The starting design was a 121-residue nanobody set against a BFD-like [2Fe-2S] binding domain-containing protein from Gammaproteobacteria. All structures and outcomes described here were computed, and none rests on a binding measurement.

Target sequence: MKPDCHTAMIQLIQQARDAFPFGVPEAELCGGKCIGCPKKLLELVDTELCDWETRLEHGEVPKLGDISRLGKLCRNVHRGLKRNGVV

Starting nanobody: QVQLVESGGGVVQPGRSLRLSCAASGFVDLISYMGWYRQAPGKQRELVARIFVIFGDTNYADSVKGRFTISRDNSKNTMYLQMNSLKPEDTAVYYCAATLYSDEDGEPSHWGQGTQVTVSS

Folding the sequences together gives this model.
């Protein structure tokens, strides 16, 4: 059976949007001292999620490498946010 | 499309520890969850521990909380189960399992061969 990268990308995007605090005001993200600039990390991942949502809406079928790259970005951002207590 | 290979099972005395390993290969980037399940003779297979691959969140069966720890090494695509304070009730075949993003209801679609853990005097 061929891998279902379309479903995988949809689910990966949903899991990322469930996990990341995109709706939290910037002032609440950093409680005095930040490591790695949480706001910029959120902006990086949000940009990529929006890009993929648009590409999927227009019928693009992701490749396995696209899943790998987005997954790595999400993990790296999550780690940075965790250092700051944001997630 | 995903292969799972367990190791680390054996025979141990009560109160001792074992560490199980599960190596994943193939299309590993499609895995959303990895977990350990066990099945004792005459019983249904049950979830022991599960880890959310992308973010590392974990869940444990009540019977193993505080004694077992699941972890994962992303660089090696390997999951571990550290089993401390083993009891005779932990005797079972332990299976590594993977749930892909495409799997419905979070049920694993890929299983390892199983490794026997026996806890006896």
């Amino acid at each position: 059976m061929k891998p279902d990268c379309h479903t995988a990308m949809i689910q990966l995007i949903q899991q990322a949007r469930d996990a990341f605090p995109f709706g939290v005001p910037e002032a609440e993200l950093c409680g005095g001292k930040c490591i790695g600039c949480p706001k910029k990390l959120l902006e990086l991942v949000d940009t990529e999620l929006c890009d993929w949502e648009t590409r999927l809406e227009h019928g693009e079928v992701p490749k396995l490498g696209d899943i790998s790259r987005l997954g790595k970005l999400c993990r790296n951002v999550h780690r940075g946010l965790k250092r700051n207590g944001v997630v | 499309q995903v292969q799972l290979v367990e190791s680390g099972g054996g025979v141990v005395q009560p109160g001792r520890s074992l560490r199980l390993s599960c190596a994943a290969s193939g299309f590993v980037d499609l895995i959303s969850y990895m977990g350990w399940y066990r099945q004792a003779p005459g019983k249904q297979r049950e979830l022991v521990a599960r880890i959310f691959v992308i973010f590392g969140d974990t869940n444990y069966a009540d019977s193993v909380k505080g004694r077992f720890t699941i972890s994962r090494d992303n660089s090696k695509n390997t999951m571990y189960l550290q089993m401390n304070s083993l009891k005779p009730e932990d005797t079972a075949v332990y299976y590594c399992a993977a749930t892909l993003y495409s799997d419905e209801d979070g049920e694993p679609s890929h299983w390892g061969q199983g490794t026997q853990v026996t806890v006896s005097s």

Residues are numbered sequentially along each chain, not by an antibody scheme. The nanobody laid its three binding loops on a mostly helical surface. In CDR1, Phe27 and Leu30 rested on target Pro3 and Leu64, and Asp29 met target Ser68. In CDR2, Phe52 touched target Gln15, Ile54 lay on Gly71 and Cys74, and Phe55 covered Ala19, Phe20, Cys74 and His78. From CDR3, Tyr101 stretched along target Ala8, Gln11, Leu12 and Gln15. Each variant was made from, and compared with, the best design so far, called the parent.

## Variant 1: position 53

Mutating Val53 to Thr in CDR2 reduced predicted binding. Valine had no steady target contact, and threonine only grazed target Arg75, which binder Ile54 now also reached. The contacts did not explain the loss, although replacing a methyl with a hydroxyl may have unsettled the loop.

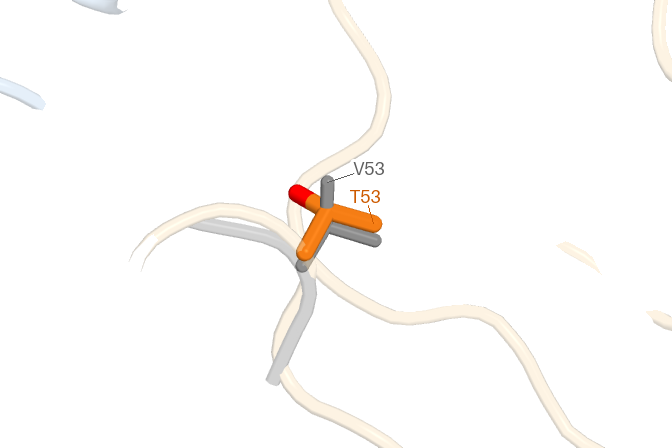
Val53 to Thr is shown with the old side chain gray and the new one orange; target residues, blue in close-ups, are too distant to appear here. Only one of the repeated predictions is pictured each time, with dashes for its possible hydrogen bonds; the text follows the consensus of the predictions, so the two can differ.

## Variant 2: position 53

With Val53 to Asp, the design ranked far lower. It could not be placed reliably on the target. Both polar replacements had now lost to valine, suggesting that the loop preferred a nonpolar residue here even without direct contact.

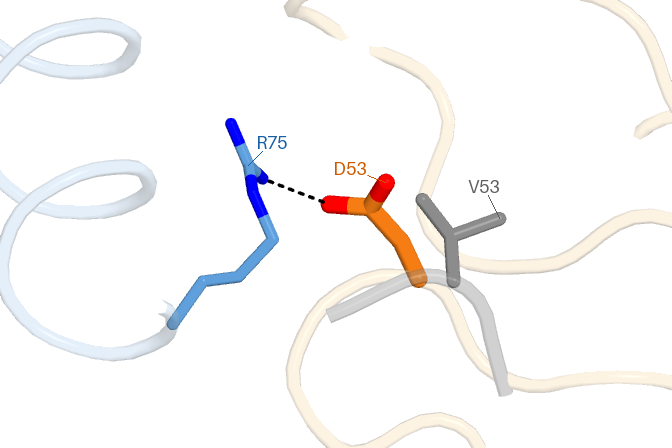
Val53 to Asp is shown with target Arg75.

## Variant 3: position 27

Phe27 to Trp in CDR1 came out ahead in the prediction. Tryptophan kept the contacts with target Pro3 and Leu64 and added Lys2, so its larger ring probably covered more of the target's N-terminal segment. This variant became the parent.

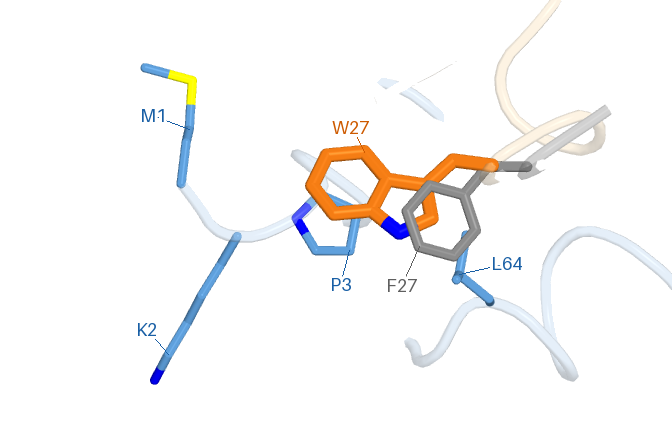
Phe27 to Trp appears beside target Met1, Lys2, Pro3 and Leu64.

## Variant 4: position 32

Ser32 to Leu in CDR1 was inferior by the score. Leucine pressed against target Gln15, which serine had only brushed, while binder Tyr101 lost its contact with that residue. Competition for Gln15 may have outweighed the gains elsewhere: a hydrogen bond from Asp29 to target Ser68, and packing of Leu30 and Ile54 against target Ile67 and Arg75, respectively.

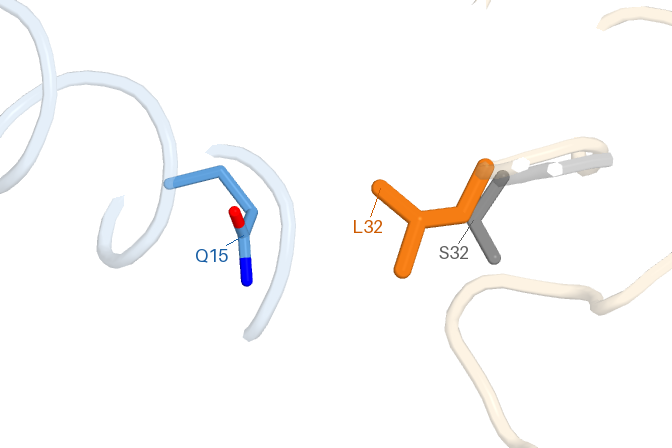
Ser32 to Leu is shown with target Gln15.

## Variant 5: positions 30 and 102

Combining Leu30 to Asp with Ser102 to Leu greatly reduced predicted binding. In the parent, Leu30 lay on target Pro3 and Leu64, and Ser102 in CDR3 on target Thr7; the variant had no dependable pose. A carboxylate on that nonpolar proline and leucine patch was a plausible cause, but neither mutation was tested alone.

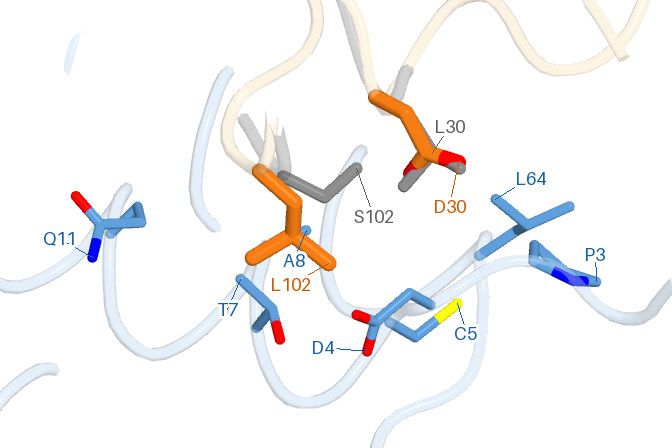
Leu30 to Asp and Ser102 to Leu are laid onto the parent's pose, near target Pro3, Thr7 and Leu64.

## Variant 6: position 55

The Phe55 to His variant was predicted to bind far more weakly, and its position on the target became uncertain. Phenylalanine had covered the largely nonpolar patch of target Ala19, Phe20, Cys74 and His78. The smaller, more polar imidazole probably paid more to shed water there and gained less from packing.

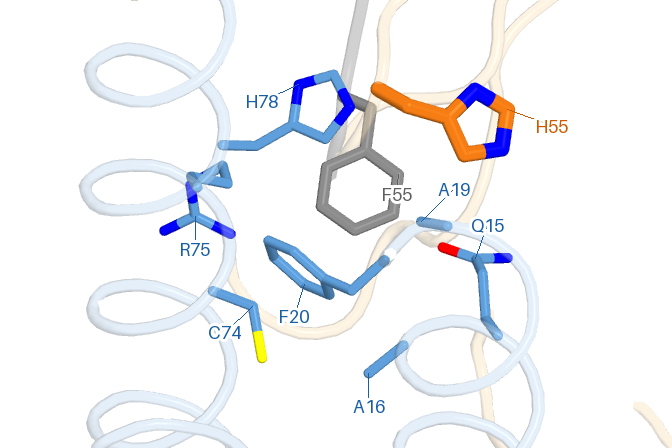
Phe55 to His is drawn among target residues including Ala19, Phe20, Cys74 and His78.

## Variant 7: positions 54 and 101

Ile54 to Trp together with Tyr101 to Ser came out far behind in the prediction. In the parent, Ile54 touched target Leu12 and Cys74, and Tyr101 lay along the target helix from Ala8 to Gln15. No convincing arrangement emerged for the variant. Tryptophan may have crowded its site, but its effect could not be separated from the loss of tyrosine.

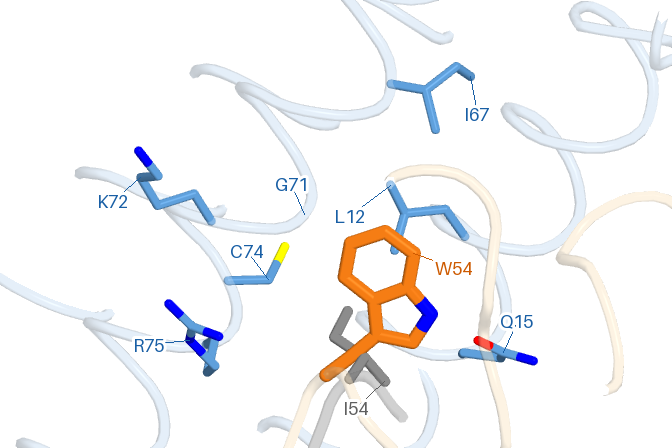
Ile54 to Trp is shown near target Leu12, Gly71, Cys74 and Arg75.

## Variant 8: positions 55 and 101

The pairing of Phe55 to Ile with Tyr101 to Asp ranked far lower and gave no trustworthy pose. It removed one aromatic ring from the patch around target Phe20 and another from the helix around target Leu12, leaving a charge in the latter's place. Either change could have been responsible.

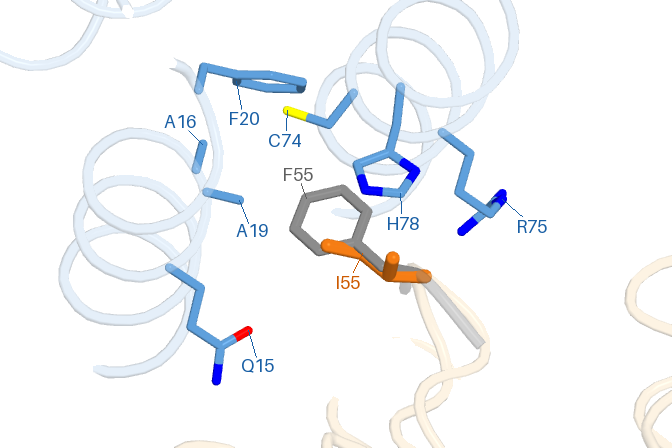
Phe55 to Ile is laid onto the parent's pose, near target Ala19, Phe20, Cys74 and His78.

## Variant 9: position 101

Tyr101 to Ser alone was far inferior by the score. The nanobody no longer settled into a clear pose, presumably because serine was too short to replace a ring spanning target Ala8, Gln11, Leu12 and Gln15. This mutation could by itself account for variant 7, leaving the effect of Trp54 unknown.

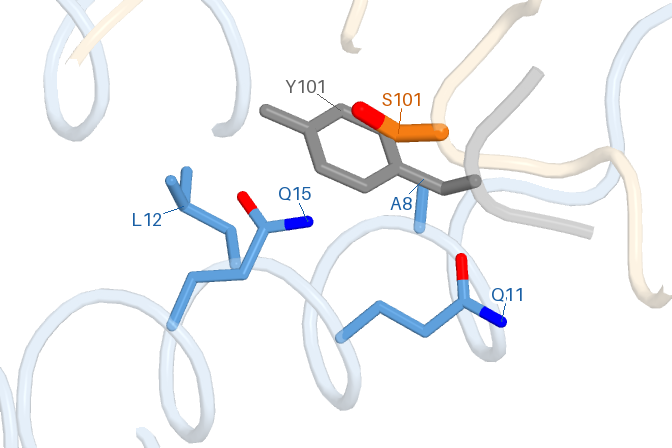
Tyr101 to Ser appears with target Ala8, Gln11, Leu12 and Gln15.

## Variant 10: positions 54 and 55

When Ile54 to Leu accompanied Phe55 to Ser, predicted binding improved. Position 54 left target Leu12, kept Cys74 and reached Ala16, Phe20 and His78, taking over much of the surface that Phe55 had covered. Ser55 leaned on target His78 and made a backbone hydrogen bond to Lys82. In CDR1, Asp29 gained a hydrogen bond to target Ser68, and Leu30 reached target Ile67.

Leucine branches farther from the backbone than isoleucine, which may have let it fill the patch. That would explain why a polar residue at 55 was tolerated here but not in variant 6. Both mutations were carried forward.

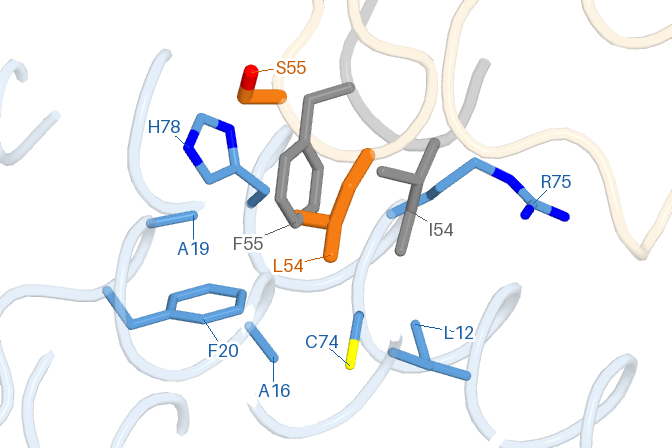
Ile54 to Leu and Phe55 to Ser are shown near target Leu12, Ala16, Phe20, Cys74 and His78.

## Variant 11: positions 27 and 32

A variant carrying Trp27 to Phe and Ser32 to Gly ranked lower. The parent's Trp27 touched target Met1, Lys2, Pro3 and Leu64, whereas phenylalanine kept only Pro3 and Leu64. Glycine, like serine, scarcely met target Gln15, and binder Leu30 lost target Ile67. The smaller ring or a more flexible loop could have contributed.

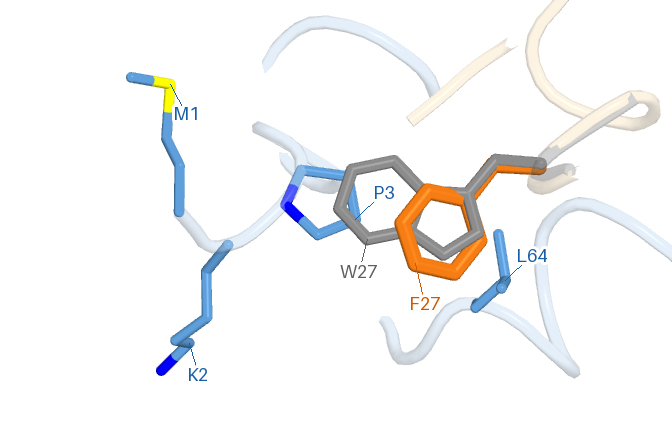
Trp27 to Phe is shown with target Met1, Lys2, Pro3 and Leu64.

## Variant 12: positions 27 and 100

Trp27 to Phe with Leu100 to Asp was predicted to bind much more weakly. The pose shifted, Phe27 held only target Leu64, and binder Ser102 lost target Thr7. Neither residue at 100 made steady target contact. Because other variants with Phe27 fared better, the aspartate may have disturbed CDR3 from within.

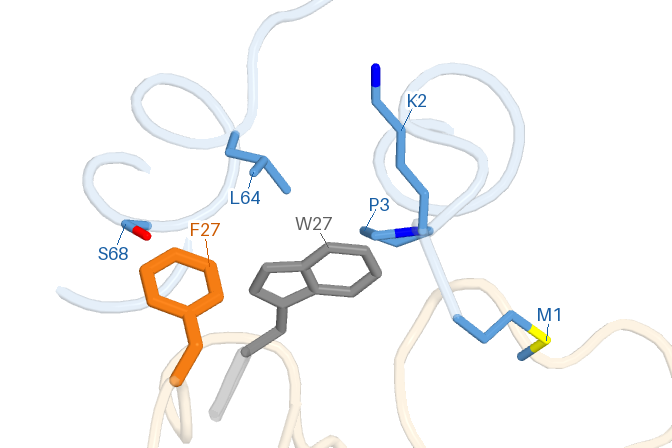
Trp27 to Phe appears with target Met1, Lys2, Pro3, Leu64 and Ser68.

## Variant 13: position 54

Leu54 to Val sharply reduced predicted binding and left the pose unresolved. Valine, shorter and branched next to the backbone, probably could not span target Ala16, Phe20, Cys74 and His78 as leucine had. With serine at 55, no neighboring ring remained to compensate.

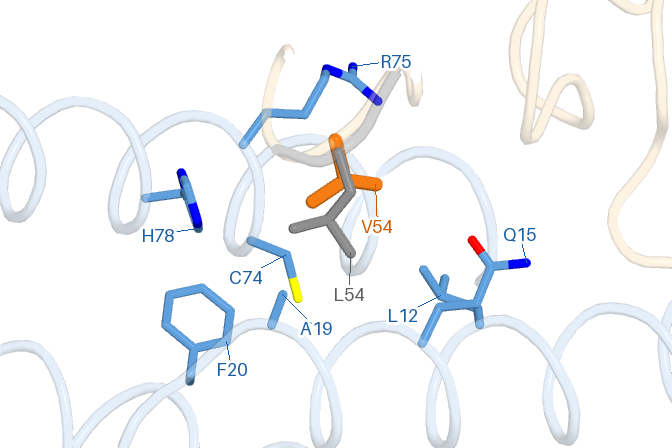
Leu54 to Val is laid onto the parent's pose, near target Phe20, Cys74 and His78.

## Variant 14: positions 27 and 103

After Trp27 to Phe and Asp103 to Asn, predicted binding was essentially unchanged, and the parent was retained. Phe27 touched only target Leu64, binder Leu30 lost target Ile67, and position 103 in CDR3 had no steady contact before or after. The contacts did not explain the tie; removing the charge may have offset the smaller ring.

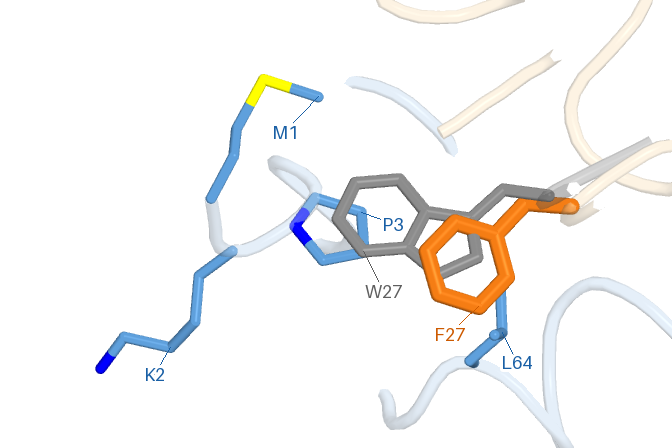
Trp27 to Phe is drawn beside target Met1, Lys2, Pro3 and Leu64.

## Variant 15: positions 32 and 102

Ser32 to Arg combined with Ser102 to Arg fell far behind in the prediction, with no reliable placement on the target. Ser32 had grazed target Gln15, and Ser102 had rested on target Thr7. Long, charged side chains may not have fitted these sites, though their separate effects were unknown.

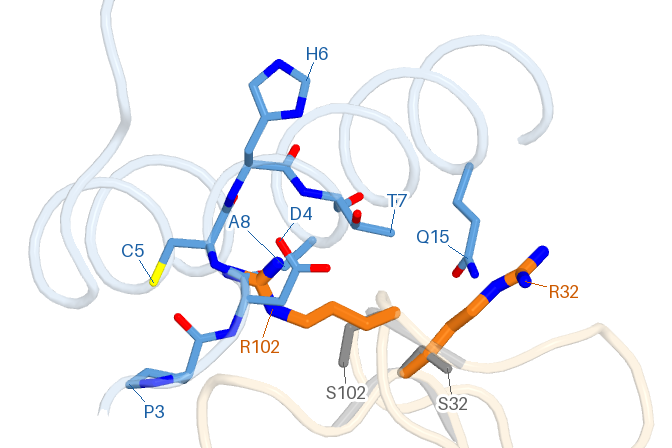
Ser32 to Arg and Ser102 to Arg are laid onto the parent's pose, near target Asp4, Thr7 and Gln15.

## Variant 16: positions 33 and 55

Tyr33 to Lys together with Ser55 to Phe ranked higher. Position 33 in CDR1 made no steady target contact in either form. Position 55 gave up its hydrogen bond to target Lys82 but now covered Ala19, Phe20, Cys74, Arg75 and His78. Binder Leu54 gained target Gly71 and lost Ala16, Leu30 exchanged target Ile67 for Cys5, and Asp29 lost its hydrogen bond to target Ser68. Broader aromatic packing was a plausible explanation, although a contribution from Lys33 could not be excluded. Both mutations were kept.

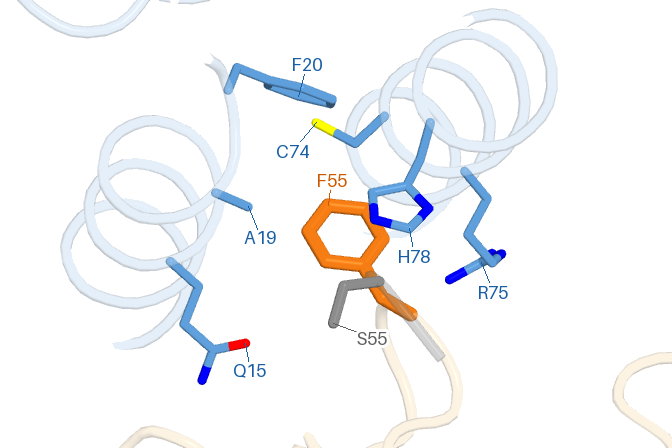
Ser55 to Phe is shown with target Gln15, Ala19, Phe20, Cys74, Arg75 and His78.

## The resulting design

Variant 16 was the best overall and ranked far higher than the start, with a confidently predicted interface. Its net mutations were Phe27 to Trp, Tyr33 to Lys and Ile54 to Leu.

Final nanobody: QVQLVESGGGVVQPGRSLRLSCAASGWVDLISKMGWYRQAPGKQRELVARIFVLFGDTNYADSVKGRFTISRDNSKNTMYLQMNSLKPEDTAVYYCAATLYSDEDGEPSHWGQGTQVTVSS

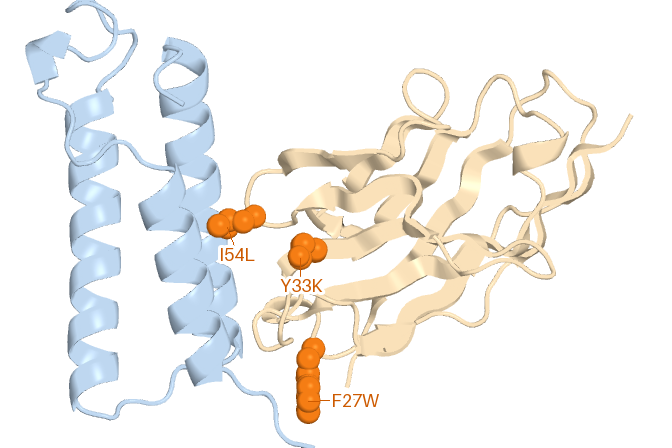
The whole complex is shown with the target pale blue, the binder pale orange and the side chains that differ from the start as orange spheres.

The predictions favored an aromatic side chain from each loop, supported by smaller neighbors. In CDR1, Trp27 covered the target's N-terminus and Leu64, beside nonpolar Leu30, while Asp29 met target Ile67 and Ser68. In CDR2, Phe55 filled the patch around target Phe20 and Cys74, with Leu54 against target Gly71. That patch appeared to need a sizable hydrophobic side chain from at least one of these two positions. In CDR3, Tyr101 lay along target Ala8, Gln11 and Leu12, with small Ser102 against target Asp4 and Thr7.

The predictions disfavored removing the Tyr101 ring, making position 53 polar, placing leucine at 32, and pairing His55 with Ile54 or Val54 with Ser55. Aspartate at 30 or 100 and arginine at 32 and 102 also appeared in poorly ranked designs, though these were tested only in combinations.